# Fitting a minibinder to an I-HmuI-like protein

The surface this binder covers runs from the edge of a beta sheet, across the sheet's hydrophobic face, to a helical region where leucine, isoleucine and tryptophan sit among arginines. It belongs to a DNA endonuclease I-HmuI-like NUMOD-like domain-containing protein, of which the sequence here may be a single domain.

The target: MEKRVHGNTKHGHNPWNGKPSPTYYSWKNMRQRCQNPNNPRFKDWGGRDIRVCNRWKDFSNFLADMGERPKDKTLDRIDNNGNYEPGNCRWTTLEGQIQNRRNQYLFVGINEQGTIIASNNQREFARQHGVHQSAIANCLNGRAKSHKGWRFKRITSLPGEPLRWK

The starting binder, 66 residues long: NPPNRTPERTFTKEQLREVRDRLEAKGLSSRADVVREYSKVLGIKEPTSDQMLLMLAAYEMGELLQ

Modelled complex:
């Protein structure tokens, strides 16, 4: 028999004062973006078939598996393409989340309308946005400033890579 | 399976300028500072990791739209 309470608890985060905890909000927001098509973030989670494991339908199980949310940390998936489940989640800092995403992408582009896109595939970006792959490479190597209204920069700063645009 | 989604967001010139001005006025430029000020300007309480990445890119590249 599980030690933990199954189903929704009468409180689930702080029974003594009734206010939801940061841990509870992290759990609720996770479920909203995975399961509610009207959530503004659904396209990026539930719409990508990212799900919450059955065990975590009960907040008490989530709390037992993850513990209380530490100060200055947020819920993060270790594998960004995987589900929310034990073993694929951690509480991590802003820097940890940013570094995980920086490892996933290679460059960013910005156009004249202020649209910024992060990508790991020059050929696919070129096809999707009507530009030449070689022109993207030239921009990233500093041989050109722009191409068809786009400017590009590598995701990571490397010695000799942080270039000033003119 | 569908193709991988690429993170994307459009920032107005006013948003880019306002955040730059706030950071300069405070003498701030850490990645956490950038994310915090963009989040305030955009009205986002808990940005996703993808949103944070795009905010950092906006800081590094936003002056290109001037």
């Amino acid at each position: 028999m599980e030690k933990r309470v199954h189903g929704n608890t009468k409180h689930g985060h702080n029974p003594w004062n009734g206010k939801p905890s940061p841990t509870y909000y992290s759990w609720k927001n996770m479920r909203q973006r995975c399961q509610n098509p009207n959530n503004p973030r659904f396209k990026d989670w539930g719409g990508r078939d990212i799900r919450v494991c059955n065990r975590w339908k009960d907040f008490s199980n989530f709390l037992a598996d993850m513990g209380e949310r530490p100060k200055d940390k947020t819920l993060d998936r270790i594998d960004n393409n995987g589900n929310y489940e034990p073993g694929n989640c951690r509480w991590t800092t802003l820097e940890g989340q940013i570094q995980n995403r920086r490892n996933q992408y290679l460059f960013v582009g910005i156009n004249e309308q202020g649209t910024i896109i992060a990508s790991n595939n020059q050929r696919e970006f070129a096809r999707q946005h009507g530009v030449h792959q070689s022109a993207i490479a030239n921009c990233l190597n500093g041989r050109a400033k722009s191409h068809k209204g786009w400017r590009f920069k590598r995701i990571t700063s490397l010695p000799g890579e942080p270039l000033r645009w003119k | 399976n569908p193709p991988n989604r690429t993170p994307e967001r459009t920032f107005t010139k006013e948003q880019l300028r306002e955040v730059r001005d706030r950071l300069e006025a405070k003498g701030l430029s850490s990645r956490a500072d950038v994310v915090r000020e963009y989040s305030k300007v955009l009205g986002i309480k808990e940005p996703t990791s993808d949103q944070m990445l795009l905010m950092l890119a906006a800081y590094e590249m936003g002056e290109l739209l001037q």

The binder pairs its short strand with the target's strand around I116 and lays its third helix across the target's R101, Y105, V108 and I110. All structures and binding changes here are computed by a model, not measured. Each trial mutates the reference, the best binder so far, and is compared with it.

1. What happens when E60D and L64D put two aspartates in the third helix? The variant comes out far behind in the prediction. The binder's E60 only grazed target K153, while its L64 rested against target R151. The variant cannot be placed reliably, so its new contacts are unknown. Aspartate is short and a poor helix former, which could matter at either position.

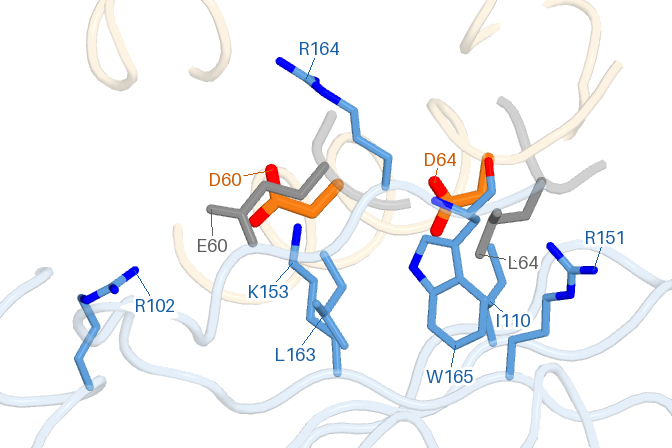
E60D and L64D, overlaid on the earlier pose near target R151 and K153, with old side chains gray, new ones orange and target residues blue. Here and below, any dashes link polar atoms that lie close in one sampled model; the text counts only contacts that most of the models share.

2. How does L65Y fare at the end of that helix? Computed binding drops sharply. The leucine lay against target I110 and E112, and with tyrosine the model finds no convincing arrangement. A long, rigid ring with a polar tip may be a poor match for this spot.

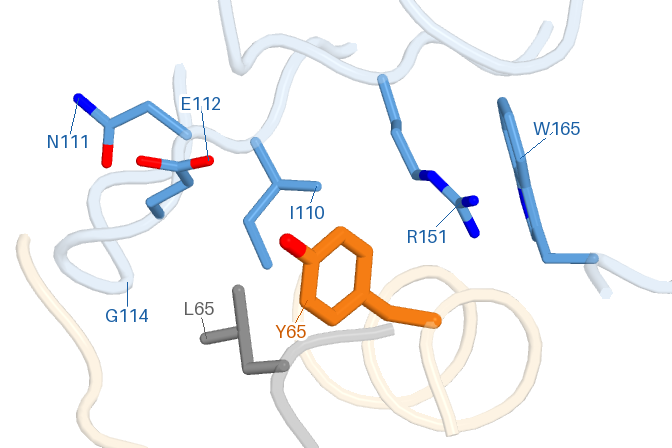
L65Y, overlaid on the earlier pose beside target I110 and E112.

3. What if L65Y is combined with A32M in the second helix? The pair ranks far worse than the reference. The binder's A32 had only a glancing contact with target L94, and the variant's placement is again uncertain. L65Y alone is enough for such a result, so this says little about the methionine.

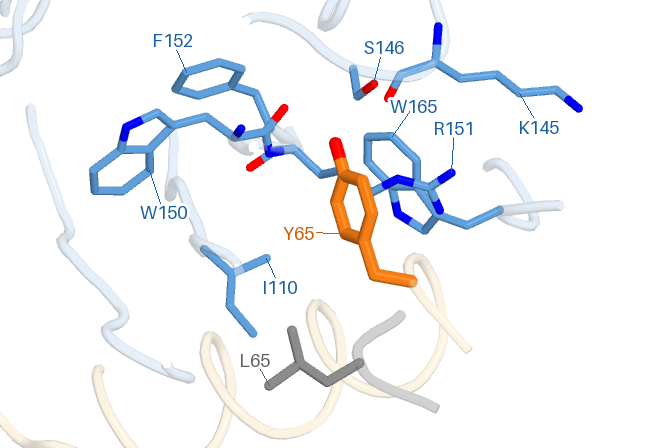
L65Y, overlaid on the earlier pose with target I110, W150 and R151.

4. What do R31E and S49G do together? Predicted affinity is higher, and this becomes the reference. In the second helix, position 31 gives up a salt bridge with target E95, and the glutamate instead meets target I98 and P162 and hydrogen bonds to the backbone of target L163. At the start of the third helix, glycine loses serine's hydrogen bond to target Q97 and most of its contact with target R101. The binder's A32 and R36 settle against target L94, so the helices may sit more favorably, though neither mutation can be credited alone.

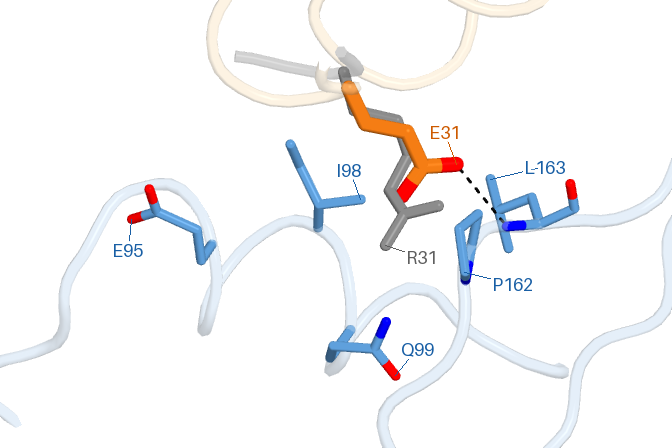
R31E among target E95, I98, P162 and L163.

5. How does the design take T10Y in the strand with A57M in the third helix? It ranks far worse. The binder's T10 touched and hydrogen bonded to target T115, whereas tyrosine only skims target Q113, G114 and T115. Alanine 57 sat against target V108, I116 and W165; methionine keeps V108 and reaches I155 instead of the others. Losing threonine, a good strand former with a well-placed hydroxyl, is one plausible cause.

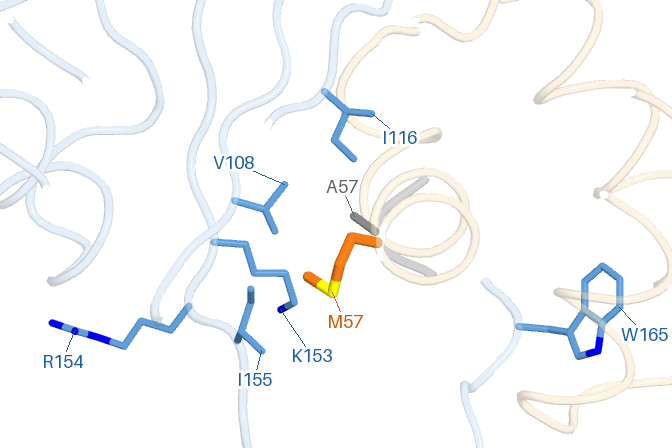
A57M with target V108, I116, I155 and W165.

6. What does P7I do at the start of the strand? Computed binding stays about level, and the reference is kept. Like the proline, isoleucine lies against target Y105 and A118 and makes a backbone hydrogen bond with A118. The binder's opening loop gains contacts, including a salt bridge from its R5 to target D79, while its E31 loses hold of target P162 and L163. These shifts may cancel.

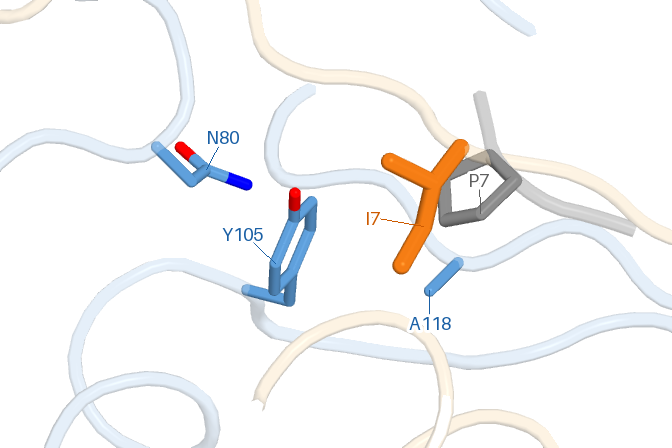
P7I beside target Y105 and A118.

7. What about R5H in the opening loop with A58L in the third helix? Predicted affinity is much lower. The binder's R5 hydrogen bonded to the backbone of target N80 and leaned on target R48 despite their like charges, and its A58 just brushed target I116. The variant has no dependable pose. Histidine may lack the reach, or leucine may crowd the space by the sheet.

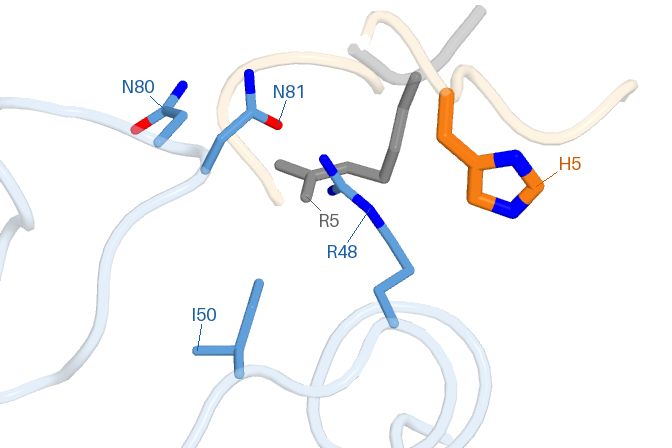
R5H with target R48, N80 and N81.

8. How does M61F sit on the sheet's face? It ranks about the same, so methionine stays. Methionine contacts target V108, I110 and K153, and the phenylalanine ring adds target G109, I116, R151 and F152. Elsewhere, the binder's R36 leaves target L94. The site seems to accept either hydrophobic side chain, with no predicted reward for the wider contact.

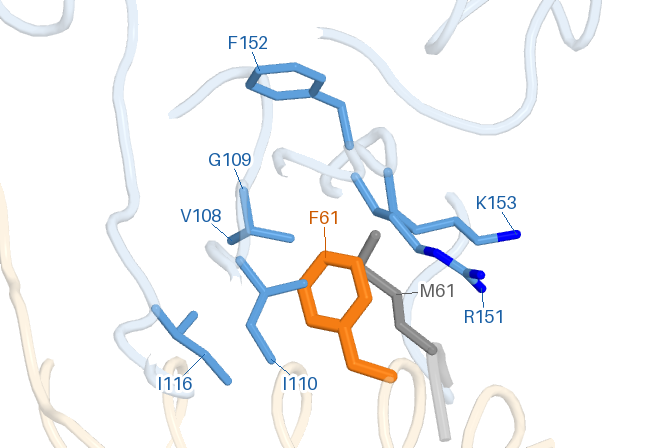
M61F against target V108, I110, I116, F152 and K153.

9. What follows from Q51E and A57L, both in the third helix? Computed binding goes up, and both are carried into the new reference. Glutamine 51 hardly reached target R41, but glutamate forms a salt bridge with it and lies against target W45. Leucine 57 keeps alanine's contacts with target V108 and I116, presenting more hydrophobic surface to them, and drops target W165. The binder's E31 also pairs with target R102, and its R9 with target D44. Both mutations make chemical sense, but their shares cannot be separated.

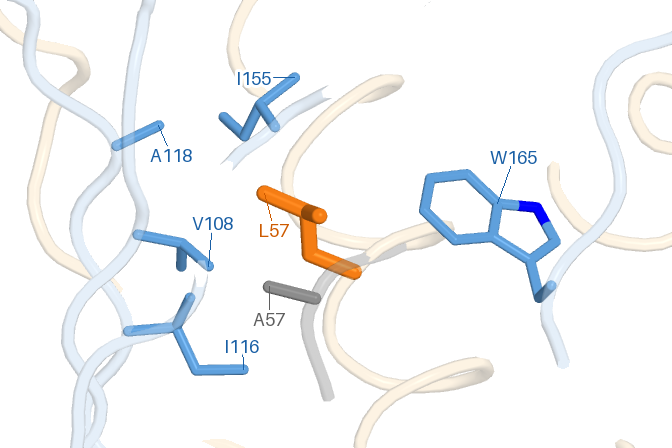
A57L with target V108, I116, I155 and W165.

10. What if those positions change again, with E51A and L57M? This variant comes out behind in the prediction. Alanine 51 has no lasting contact with the target, giving up both R41 and W45. Methionine 57 holds target V108 but loses I116, and the binder's E46 slips away from target S26 and T74. Either the missing charge or the altered hydrophobic fit could be responsible.

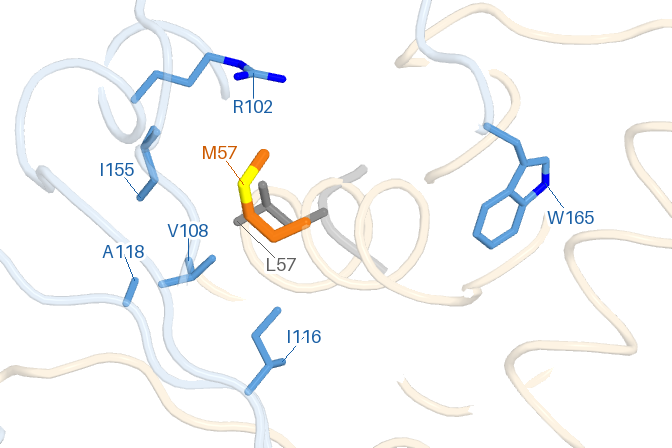
L57M near target V108 and I116.

11. How does the strand respond to R9M? Predicted affinity is lower. The backbone hydrogen bond to target I116 survives, but methionine cannot make arginine's salt bridge with target D44. That loss may outweigh any relief from removing a positive charge near target R41. The binder's V35 also parts from target L94, so the cause need not be purely local.

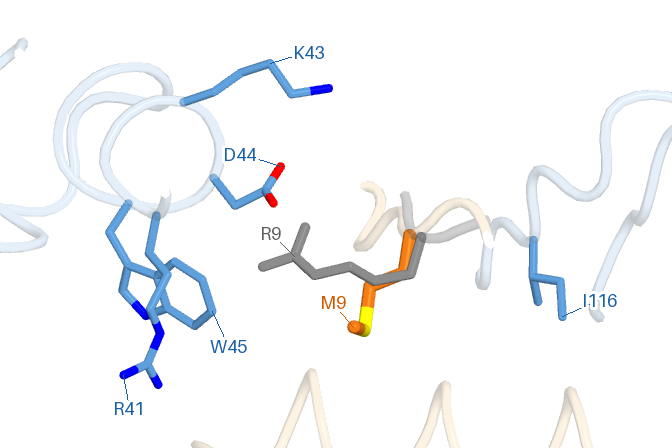
R9M near target R41, D44 and I116.

12. What do two loop mutations, P2Y and K45R, change? The ranking barely moves, and neither is kept. Proline and tyrosine at position 2 both just graze target N81. Lysine 45 rested on target Y25, which arginine touches more lightly. Both positions appear peripheral.

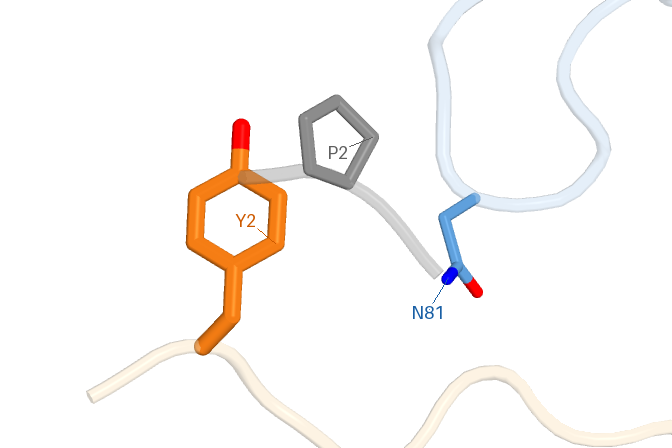
P2Y near target N81, with the old binder overlaid on the new pose.

13. Where do A58E and E60L leave the third helix? Computed binding goes down. Glutamate 58 only skims target I110, G114 and I116, bringing a charge to the nonpolar patch that alanine brushed, with no salt bridge to compensate. Position 60 trades target W165 for target L158, and the salt bridge from the binder's R9 to target D44 disappears. The unpaired charge is a reasonable suspect, but is not tested alone.

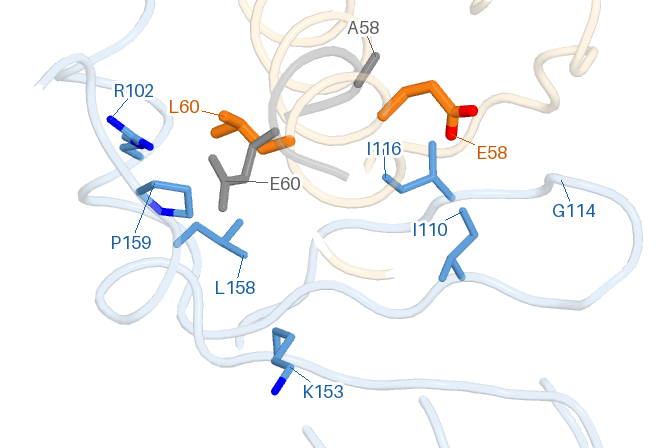
A58E and E60L with target I110, G114, I116 and L158.

14. How do the aromatic mutations E31Y and E51W compare with the reference? They come out far behind in the prediction. Tyrosine 31 reaches target E161 and W165 and hydrogen bonds to the backbone of target P159, but forfeits the salt bridge with target R102. Tryptophan 51 stays against target W45 and loses the salt bridge with target R41. The rings apparently cannot make up for the charges, or their bulk is awkward here.

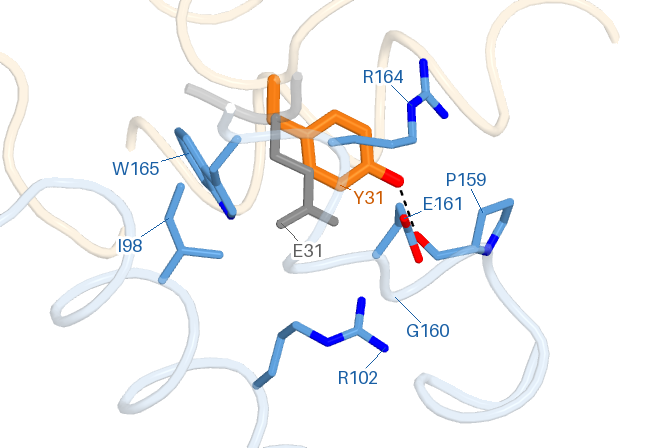
E31Y among target R102, P159, E161 and W165.

15. What does R5K do in the opening loop? Predicted affinity is essentially unchanged, and arginine stays. Lysine keeps the contact and backbone hydrogen bond with target R48, but drops arginine's contacts with target I117, S119 and Q128. The binder's D50 gains a salt bridge with target R48 as its R9 loses the one with target D44. Either long, positive side chain seems acceptable at position 5.

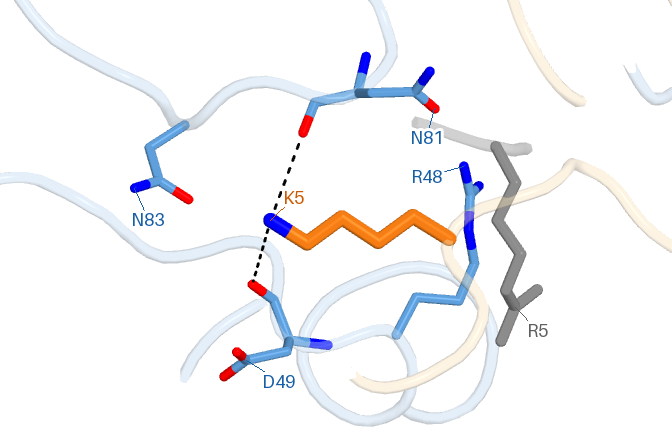
R5K near target R48 and N81, with the old binder overlaid on the new pose.

16. What does P7I do on the current reference? It ranks better and becomes the new reference. In this background the proline had been lying against target D44 and W45. Isoleucine returns the position to target Y105 and A118, with the backbone hydrogen bond to A118. The binder's P3, N4 and R5 engage target N120, N121 and D79 respectively, although its R9 again loses target D44. Isoleucine favors strands and may help by restoring a pairing that, in trial 6, was already in place.

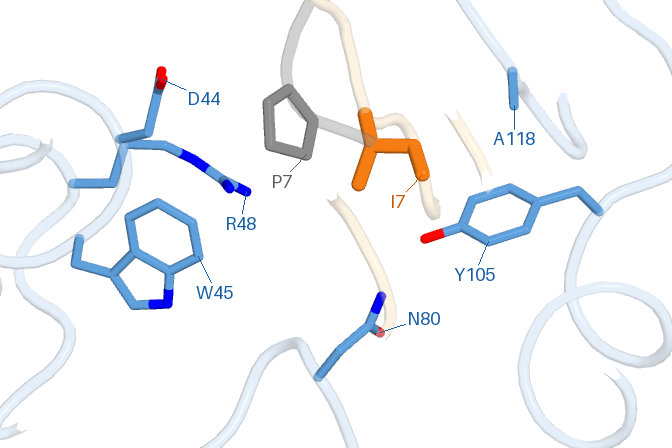
P7I with target D44, W45, Y105 and A118.

17. What happens with E31L in the second helix? Computed binding holds roughly steady, and glutamate is retained. Leucine exchanges the salt bridge with target R102 for contact with target L94 and E95. That salt bridge therefore looks replaceable, which suggests that its loss alone does not explain trial 14.

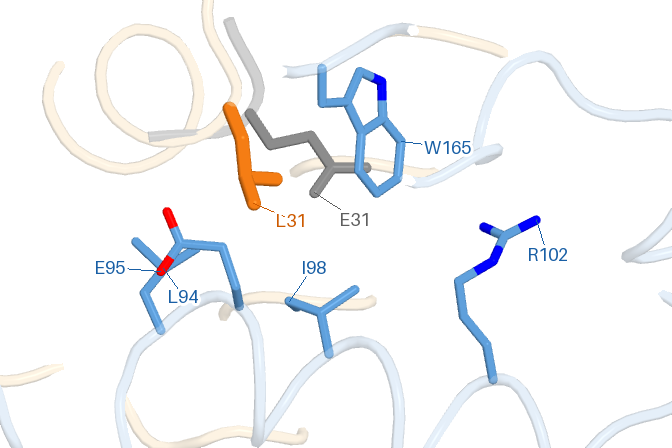
E31L beside target L94, E95 and R102.

18. How does T48Y fare in the loop before the third helix? Predicted affinity is far lower. Threonine nestled against target R33 and W45. Tyrosine keeps W45, leaves R33, reaches target R77 and hydrogen bonds to target N80. Meanwhile the binder's R5 loses its own hydrogen bond to N80, and its T6 loses one to the backbone of target A118. The ring may be intruding on the site used by the binder's opening residues.

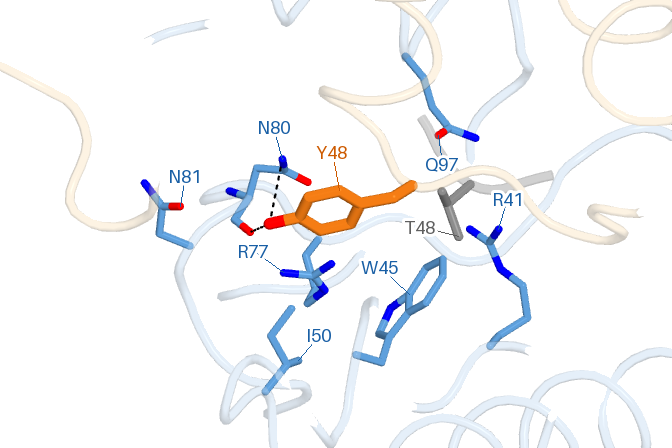
T48Y among target W45, R77 and N80.

The best design is the one from trial 16, carrying P7I, R31E, S49G, Q51E and A57L. It ranks far better than the starting binder, and the model is confident about its interface.

The final sequence: NPPNRTIERTFTKEQLREVRDRLEAKGLSSEADVVREYSKVLGIKEPTGDEMLLMLLAYEMGELLQ

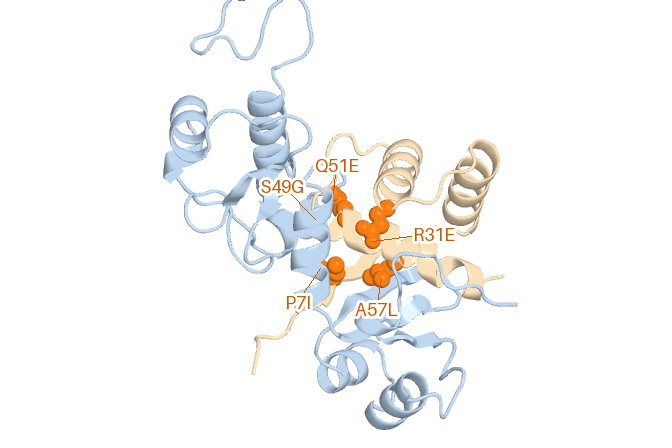
The final complex, with the target pale blue, the binder pale orange and the side chains that differ from the start as orange spheres.

For this target, the predictions favor a binder strand whose positions 7, 9 and 11 make backbone hydrogen bonds with target A118, I116 and G114. Isoleucine suits position 7, and arginine does better than methionine at 9, although its salt bridge is absent from the final model. Threonine at 10 supplies a hydrogen bond to target T115.

The third helix carries the hydrophobic contacts. The binder's M52, L53, L54 and L56 cover target L94, Y105, I116 and I98, while its L57, M61, L64 and L65 lie along the sheet around target V108 and I110. Phenylalanine serves about as well at 61. Acidic side chains answer the surrounding arginines, with binder E46, D50, E51 and E31 meeting target R69, R101, R41 and R102 respectively, though leucine is an even trade at 31.

The clearest predicted things to avoid are tyrosine at binder positions 48 and 65, each costly on its own. Evidence from paired mutations is less certain, but it favors keeping position 58 small and 51 acidic, and argues against tyrosine at 10 or 31, methionine at 57, histidine at 5, and aspartates at 60 and 64.